Engineer: The starting design is a nanobody against a bacterial lipoyl-binding domain-containing protein, with residues numbered sequentially along each chain.

Target: MSVTVLVKLPKLGLTMQEGELVDWLVSDGDTVEAGQPIYLLGTDKVEHEIDSPAAGTIRLIGEVETKYQVGDVLAKIAPA

Nanobody: EVQLVESGGGLVQAGGSLRLSCVASGIDLDSDIQAWYRQPPGNERDWVATIFTSSTLYADSVKGRFTVSRDNAKNTLYLQMNSLEPEDTATYYCWDYDYQIWGQGTLVTVSS

Modelled complex:
């Protein structure tokens, strides 16, 4: 049974409800490592590098320069 | 305040077992993704395992020896470590994806 990790827009702070996907730091179909920065998230305060929660092949879903709500799926990772 | 606190580390002989705990406060661990990492003395932090939904992924070096579980009622993440080797000596950290936070770590020393 294959497993898919859903990469969601993280909360980061207790009051955060949305953020902007500023840029992808990886390309669609790339092999990523756990802890590797995969995208840049913009908030009112700063931009944050968001780390991959797992190793595997990443499929990008979110579009750059687009605002998303906390919990929106931005990518999927198929573990090796 | 959001906080992760690891415990259960200590000195153990090679071949032994330890169970680490990571207690969360200010957040519920029933968010999808948490992980264990470890940092051997003088080295970079290495990924150990990631738990999500009802599945867990492990680094090759620990497969078959380590098991991650989560008790949502106690808001606690566990790492069961069996057949410990000196190479498992490290400070172990839990990590939460949603808040991008780390615990302070718990030291595990495995003597030969």
């Amino acid at each position: 049974m294959s497993v898919t990790v859903l990469v969601k827009l993280p909360k980061l702070g207790l009051t955060m409800q949305e953020g902007e996907l500023v840029d992808w730091l990886v390309s669609d179909g790339d092999t990523v490592e756990a802890g590797q920065p995969i995208y840049l998230l913009g908030t009112d305060k700063v931009e944050h590098e968001i780390d991959s929660p797992a190793a595997g092949t990443i499929r990008l879903i979110g579009e750059v320069e687009t605002k998303y709500q906390v919990g929106d799926v931005l990518a999927k990772i198929a573990p090796a | 305040e959001v906080q992760l606190v690891e415990s259960g580390g200590g000195l153990v002989q090679a071949g032994g077992s330890l169970r680490l705990s990571c207690v969360a406060s200010g957040i519920d661990l029933d968010s999808d993704i948490q992980a264990w990492y470890r940092q051997p003395p003088g080295n970079e932090r290495d990924w150990v395992a990631t738990i999500f939904t009802s599945s867990t992924l492990y680094a090759d070096s620990v497969k078959g020896r380590f098991t991650v579980s989560r008790d949502n009622a106690k808001n606690t993440l566990y790492l069961q470590m069996n057949s410990l080797e000196p190479e498992d000596t490290a400070t172990y950290y839990c990590w939460d994806y949603d808040y991008q936070i780390w615990g302070q770590g718990t030291l595990v020393t495995v003597s030969s």

How does it sit?

Analyst: CDR3 lies along target K8 to L14, with its Y97 among target K8, P10, I50 and P53. CDR2 covers target V3, V5 and P79, and its T50 hydrogen-bonds to the backbone of target P53. Binder I33 and W95 also rest on that proline, while binder D32 pairs with target K8. All structures and outcomes here are computed from modelled interfaces, not measured.

Engineer: Should F52Q, in CDR2, be considered a downgrade?

Analyst: No, a predicted upgrade, and it becomes the incumbent. The phenylalanine lies against target V3 and V5, whereas glutamine hydrogen-bonds to the backbone of target L6. An exposed strand backbone plausibly welcomes an amide partner.

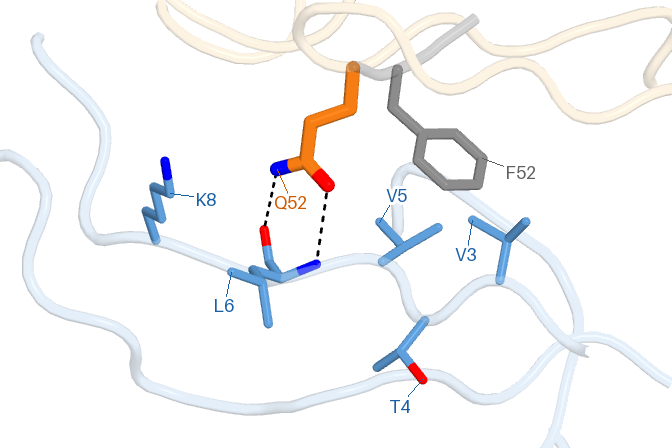
F52Q beside target V3, V5 and L6, with old side chains gray, new ones orange and target residues blue. Throughout, dashed lines are the polar contacts of just the one model drawn; only those that persist from model to model count as bonds in the text.

Engineer: Tell me if Q34L/S55Y/Y97W compromises binding.

Analyst: Yes, predicted binding suffers badly. Binder position 34, in CDR1, has no steady contact either way, and Y55 leans on target V3. Tryptophan keeps much of Y97's packing but trades its hydrogen bonds to target Y39 and the K8 backbone for one to the D51 backbone. Binder W95 also loses target P53. The larger ring may fit poorly, but no swap is isolated.

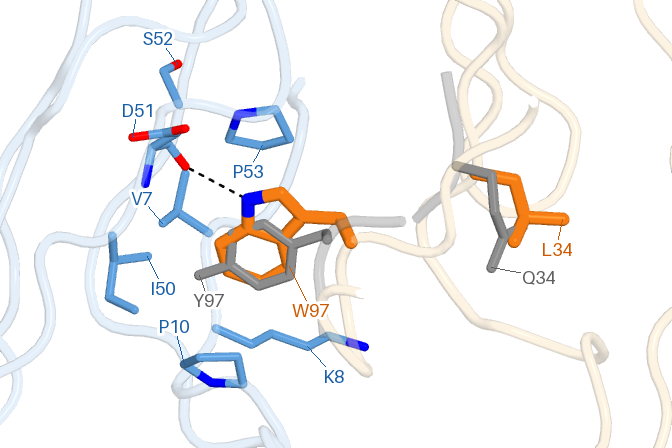
Y97W and Q34L, with target K8, P10, I50, D51 and P53.

Engineer: Would Q52Y likely loosen the binder's hold?

Analyst: Unlikely; the modelled hold stays about the same, so Q52 remains. Tyrosine gives up the bond to target L6 and covers target V3 and V5. That hydrogen bond is evidently dispensable, and the contacts don't explain why tyrosine matches glutamine when phenylalanine falls short.

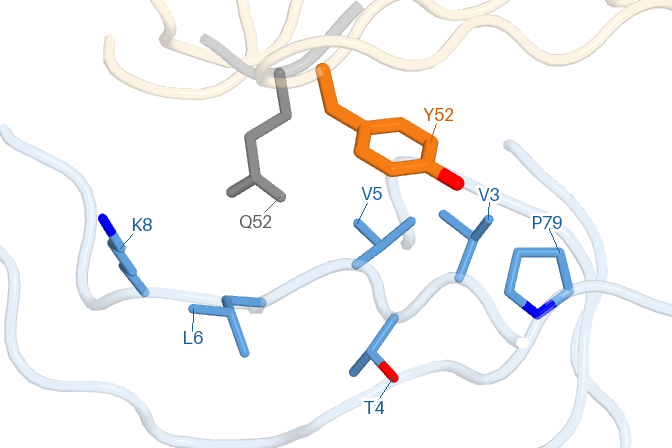
Q52Y near target V3, V5 and L6.

Engineer: Is Y97K/D98Y/Y99M, all in CDR3, a downgrade from the incumbent?

Analyst: Yes, a large predicted downgrade, with no reliable placement on the target. The incumbent's D98 only grazes the target and its Y99 rests on target L12. Losing Y97's ring and hydrogen bonds is a plausible cause, though the swaps can't be separated.

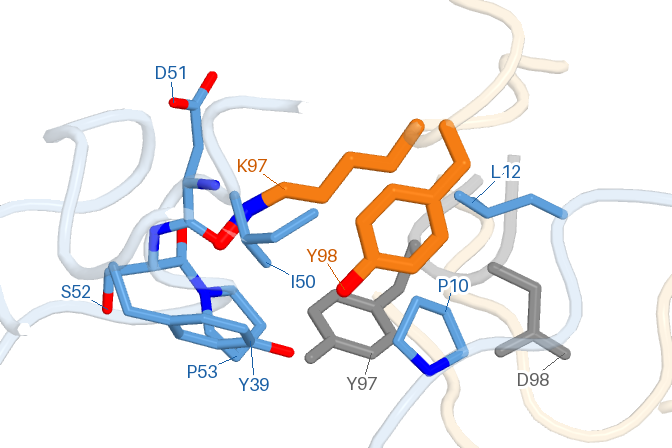
Y97K and D98Y, with target P10, L12, Y39 and I50.

Engineer: Tell me if D98P alone compromises binding.

Analyst: Yes, severely, the prediction says. Aspartate brushes target P10, K11 and L12, while proline makes a main-chain hydrogen bond with K11, so the contacts don't explain the drop. Proline's rigid ring and missing amide hydrogen may ill suit this loop, or the negative charge may matter near target K11.

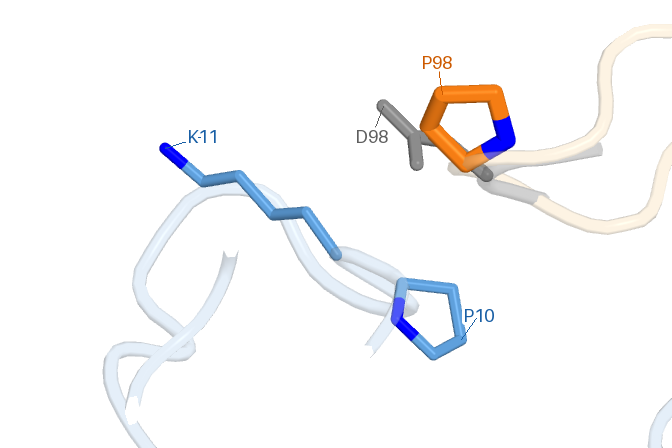
D98P beside target P10 and K11.

Engineer: Would W95Y, at the base of CDR3, weaken the hold?

Analyst: Yes, the computed hold is far weaker. Tryptophan sits against target P53, while tyrosine finds no steady partner. Binder Y97 also loses target K8 and P10, suggesting that the broad indole both covers the proline and helps position CDR3.

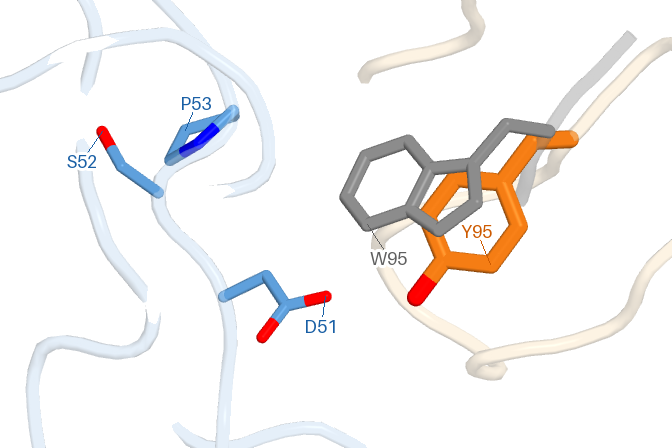
W95Y near target D51, S52 and P53.

Engineer: Should T50R, in CDR2, count as a downgrade?

Analyst: Yes, a steep one in the prediction. Threonine hydrogen-bonds to the backbone of target P53, and with arginine no convincing complex emerges. A long, charged side chain probably cannot fit where the short hydroxyl does.

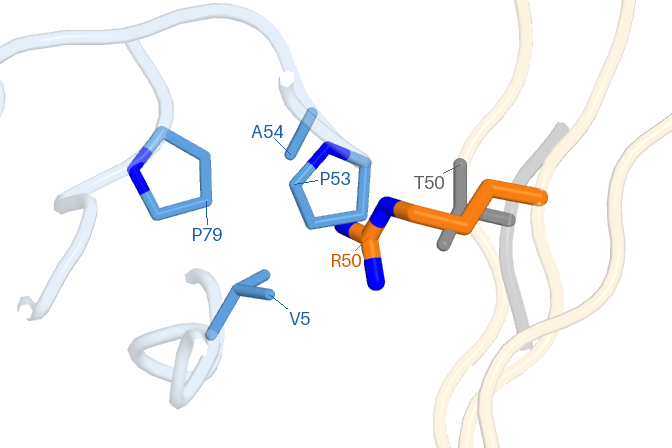
T50R, with target V5, P53, A54 and P79.

Engineer: Tell me if T50K/D98G/Y99M compromises binding.

Analyst: Yes, predicted binding is far worse, and the pose is uncertain. The swaps replace the threonine bonded to target P53, the aspartate near target K11 and the ring on target L12. Lysine may share arginine's difficulty, but the CDR3 changes could also be responsible.

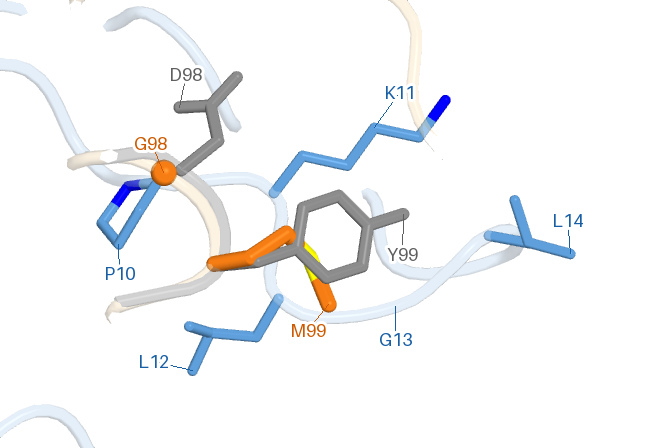
Y99M and D98G, laid onto the earlier design's pose near target P10 to L14.

Engineer: Would D32G/Q52I/L57E likely compromise the hold?

Analyst: Yes, heavily; the model finds no dependable pose. In the incumbent, D32 skims target K8, Q52 bonds to target L6, and L57 covers target V3, V5 and P79. Placing a charge against that nonpolar patch could be costly, though any of the swaps may contribute.

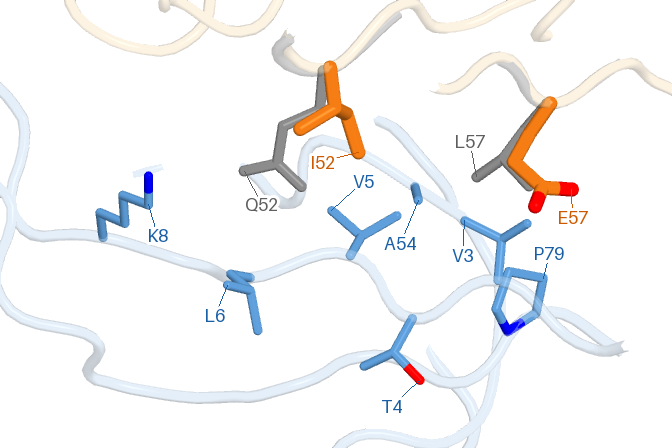
Q52I and L57E, laid onto the earlier design's pose near target V3, V5, L6 and P79.

Engineer: Is T50N/D98N/Y99F a step down?

Analyst: Yes, a large predicted step down. Yet binder N50 keeps the bond to target P53, F99 still rests on target L12, and N98 bonds to the backbone of target K11. These contacts leave the loss unexplained.

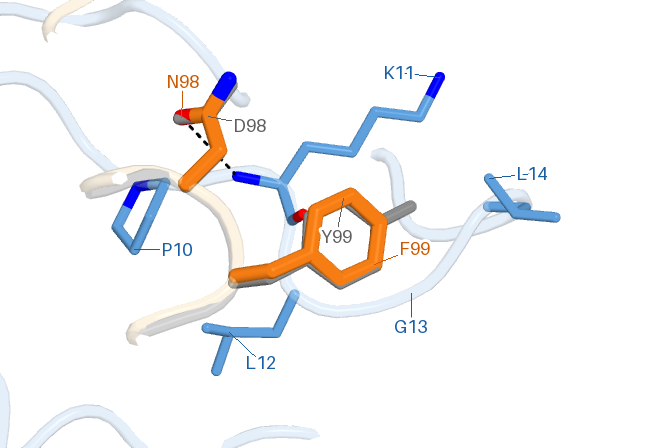
Y99F and D98N beside target P10 to L14.

Engineer: Tell me if D32E/Y97R/D98R compromises binding.

Analyst: Yes, it is predicted to fare far worse, with no trustworthy pose. Binder position 32, near target K8, stays acidic, but Y97's ring is gone and the added arginines may repel target K8 and K11. Their separate effects are unknown.

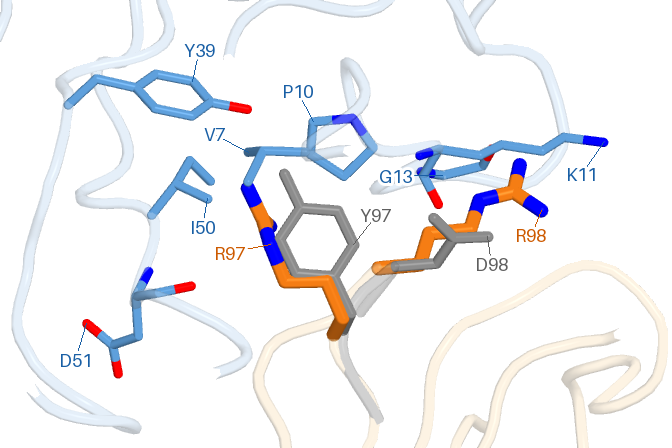
Y97R and D98R, laid onto the earlier design's pose near target P10, K11, Y39 and I50.

Engineer: Would S55G, in CDR2, loosen the hold?

Analyst: Unlikely; the predicted hold is about the same, and the incumbent stays. Serine and glycine both just graze target V3, so the hydroxyl seems to add little. Binder Q52 shifts its backbone partner from target L6 to T4.

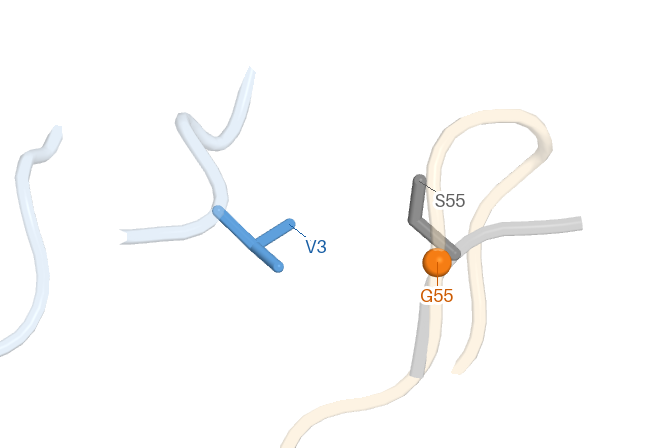
S55G beside target V3.

Engineer: Should T53G/S55Y/L57Q, all in CDR2, be considered a downgrade?

Analyst: No, a predicted upgrade, and all three swaps join the incumbent. Binder Y55 takes over the target V3, V5 and P79 patch from L57, while Q57 touches target A55 and hydrogen-bonds to its backbone. Binder position 53 has no steady contact before or after. The patch stays covered and a polar bond is added, which may explain the gain, though the credit belongs to the set.

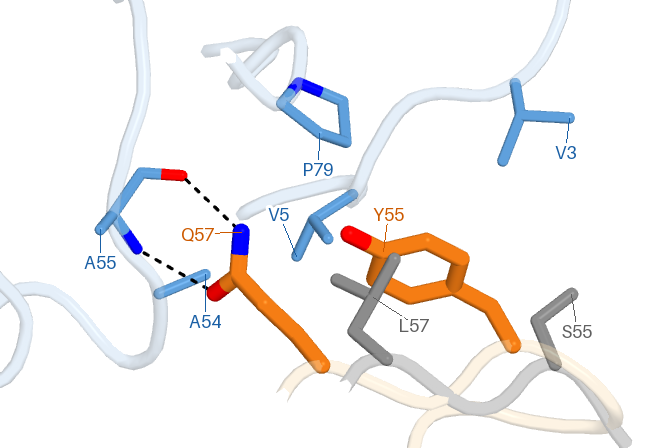
L57Q and S55Y, with target V3, V5, A55 and P79.

Engineer: Tell me if Y55N compromises binding.

Analyst: Yes, predicted binding is weaker. Asparagine leaves the nonpolar patch and only brushes target S2 and T4, and binder Q57 loses its packing against target A55. This suggests the ring matters once L57 no longer covers that surface.

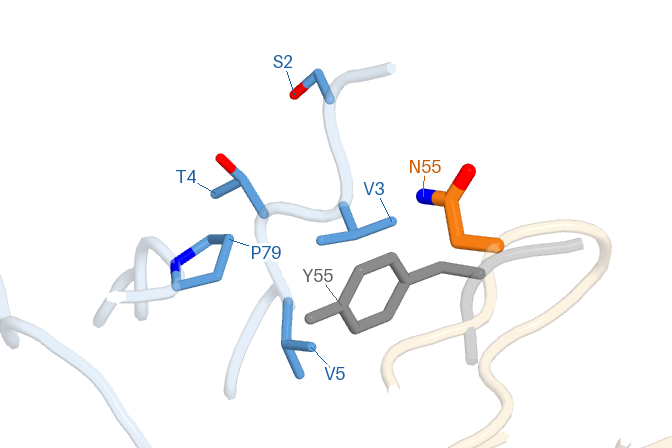
Y55N near target S2, V3, T4, V5 and P79.

Engineer: Would Y97I/D98E/Y99R likely compromise the hold?

Analyst: Yes, greatly, and the modelled binder has no clear placement. In the incumbent, D98 makes main-chain bonds with target K11 and L12, and Y99 lies against target K11, G13 and L14. Isoleucine cannot reproduce Y97's side-chain hydrogen bonding, and arginine may repel target K11, but neither is tested alone.

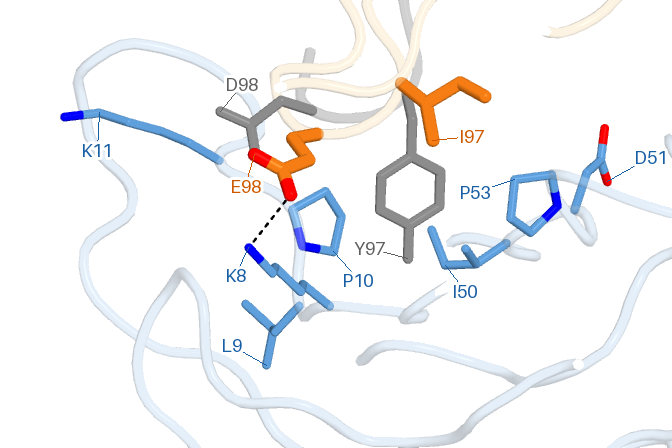
Y97I and D98E, with target K8, P10, K11, I50 and P53.

Engineer: Is I33T, in CDR1, a downgrade from the incumbent?

Analyst: No, a predicted upgrade, and it is kept. Isoleucine presses on target P53, whereas threonine hardly reaches it. Binder Q100 picks up target P10 as Y97 releases it, and D98 loses some contact with target K11. A smaller residue may ease crowding, but the contacts give no clear reason.

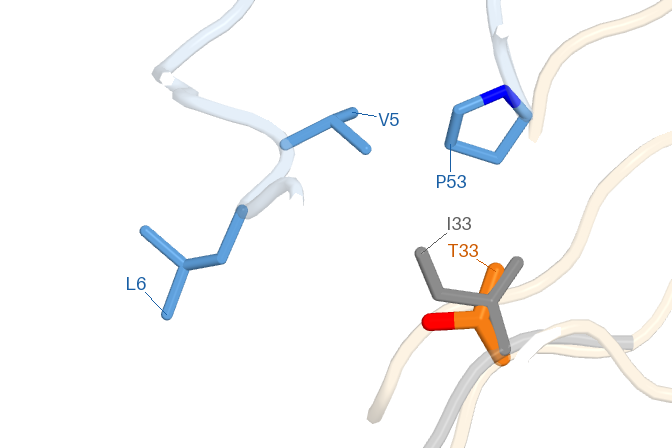
I33T near target V5, L6 and P53.

Engineer: Which design comes out best overall?

Analyst: The candidate carrying I33T/F52Q/T53G/S55Y/L57Q, predicted to bind far better than the start, with a confidently modelled interface.

Final design: EVQLVESGGGLVQAGGSLRLSCVASGIDLDSDTQAWYRQPPGNERDWVATIQGSYTQYADSVKGRFTVSRDNAKNTLYLQMNSLEPEDTATYYCWDYDYQIWGQGTLVTVSS

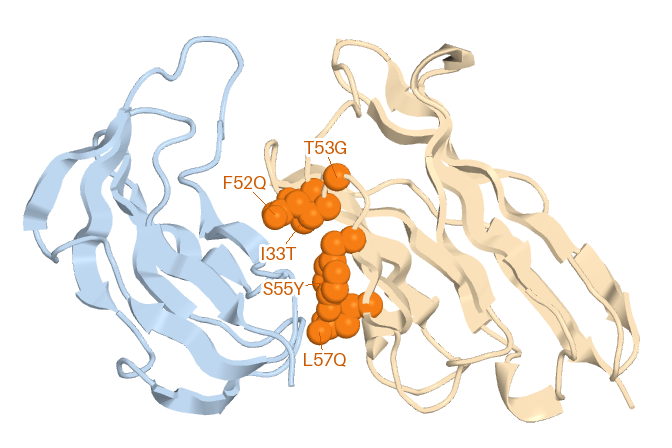
The final complex, target pale blue and binder pale orange, with side chains that differ from the start as orange spheres.

Engineer: So what does this target want from a binder?

Analyst: Around target P53, the predictions favor the binder's short, hydrogen-bonding T50 and broad W95, with threonine over isoleucine at 33. They favor keeping Y97, which packs among target K8, I50 and P53 and bonds to target Y39 and the K8 backbone, although it is only replaced in combination. They also favor D98 along the target K11 backbone.

In CDR2, they favor glutamine or tyrosine at 52, and Y55 over target V3, V5 and P79 together with Q57 reaching the target A55 backbone. They disfavor arginine at 50, tyrosine at 95, proline at 98 and asparagine in place of Y55. Every candidate adding lysine or arginine is predicted to fare far worse, so those are best avoided at binder positions 50 and 97 to 99.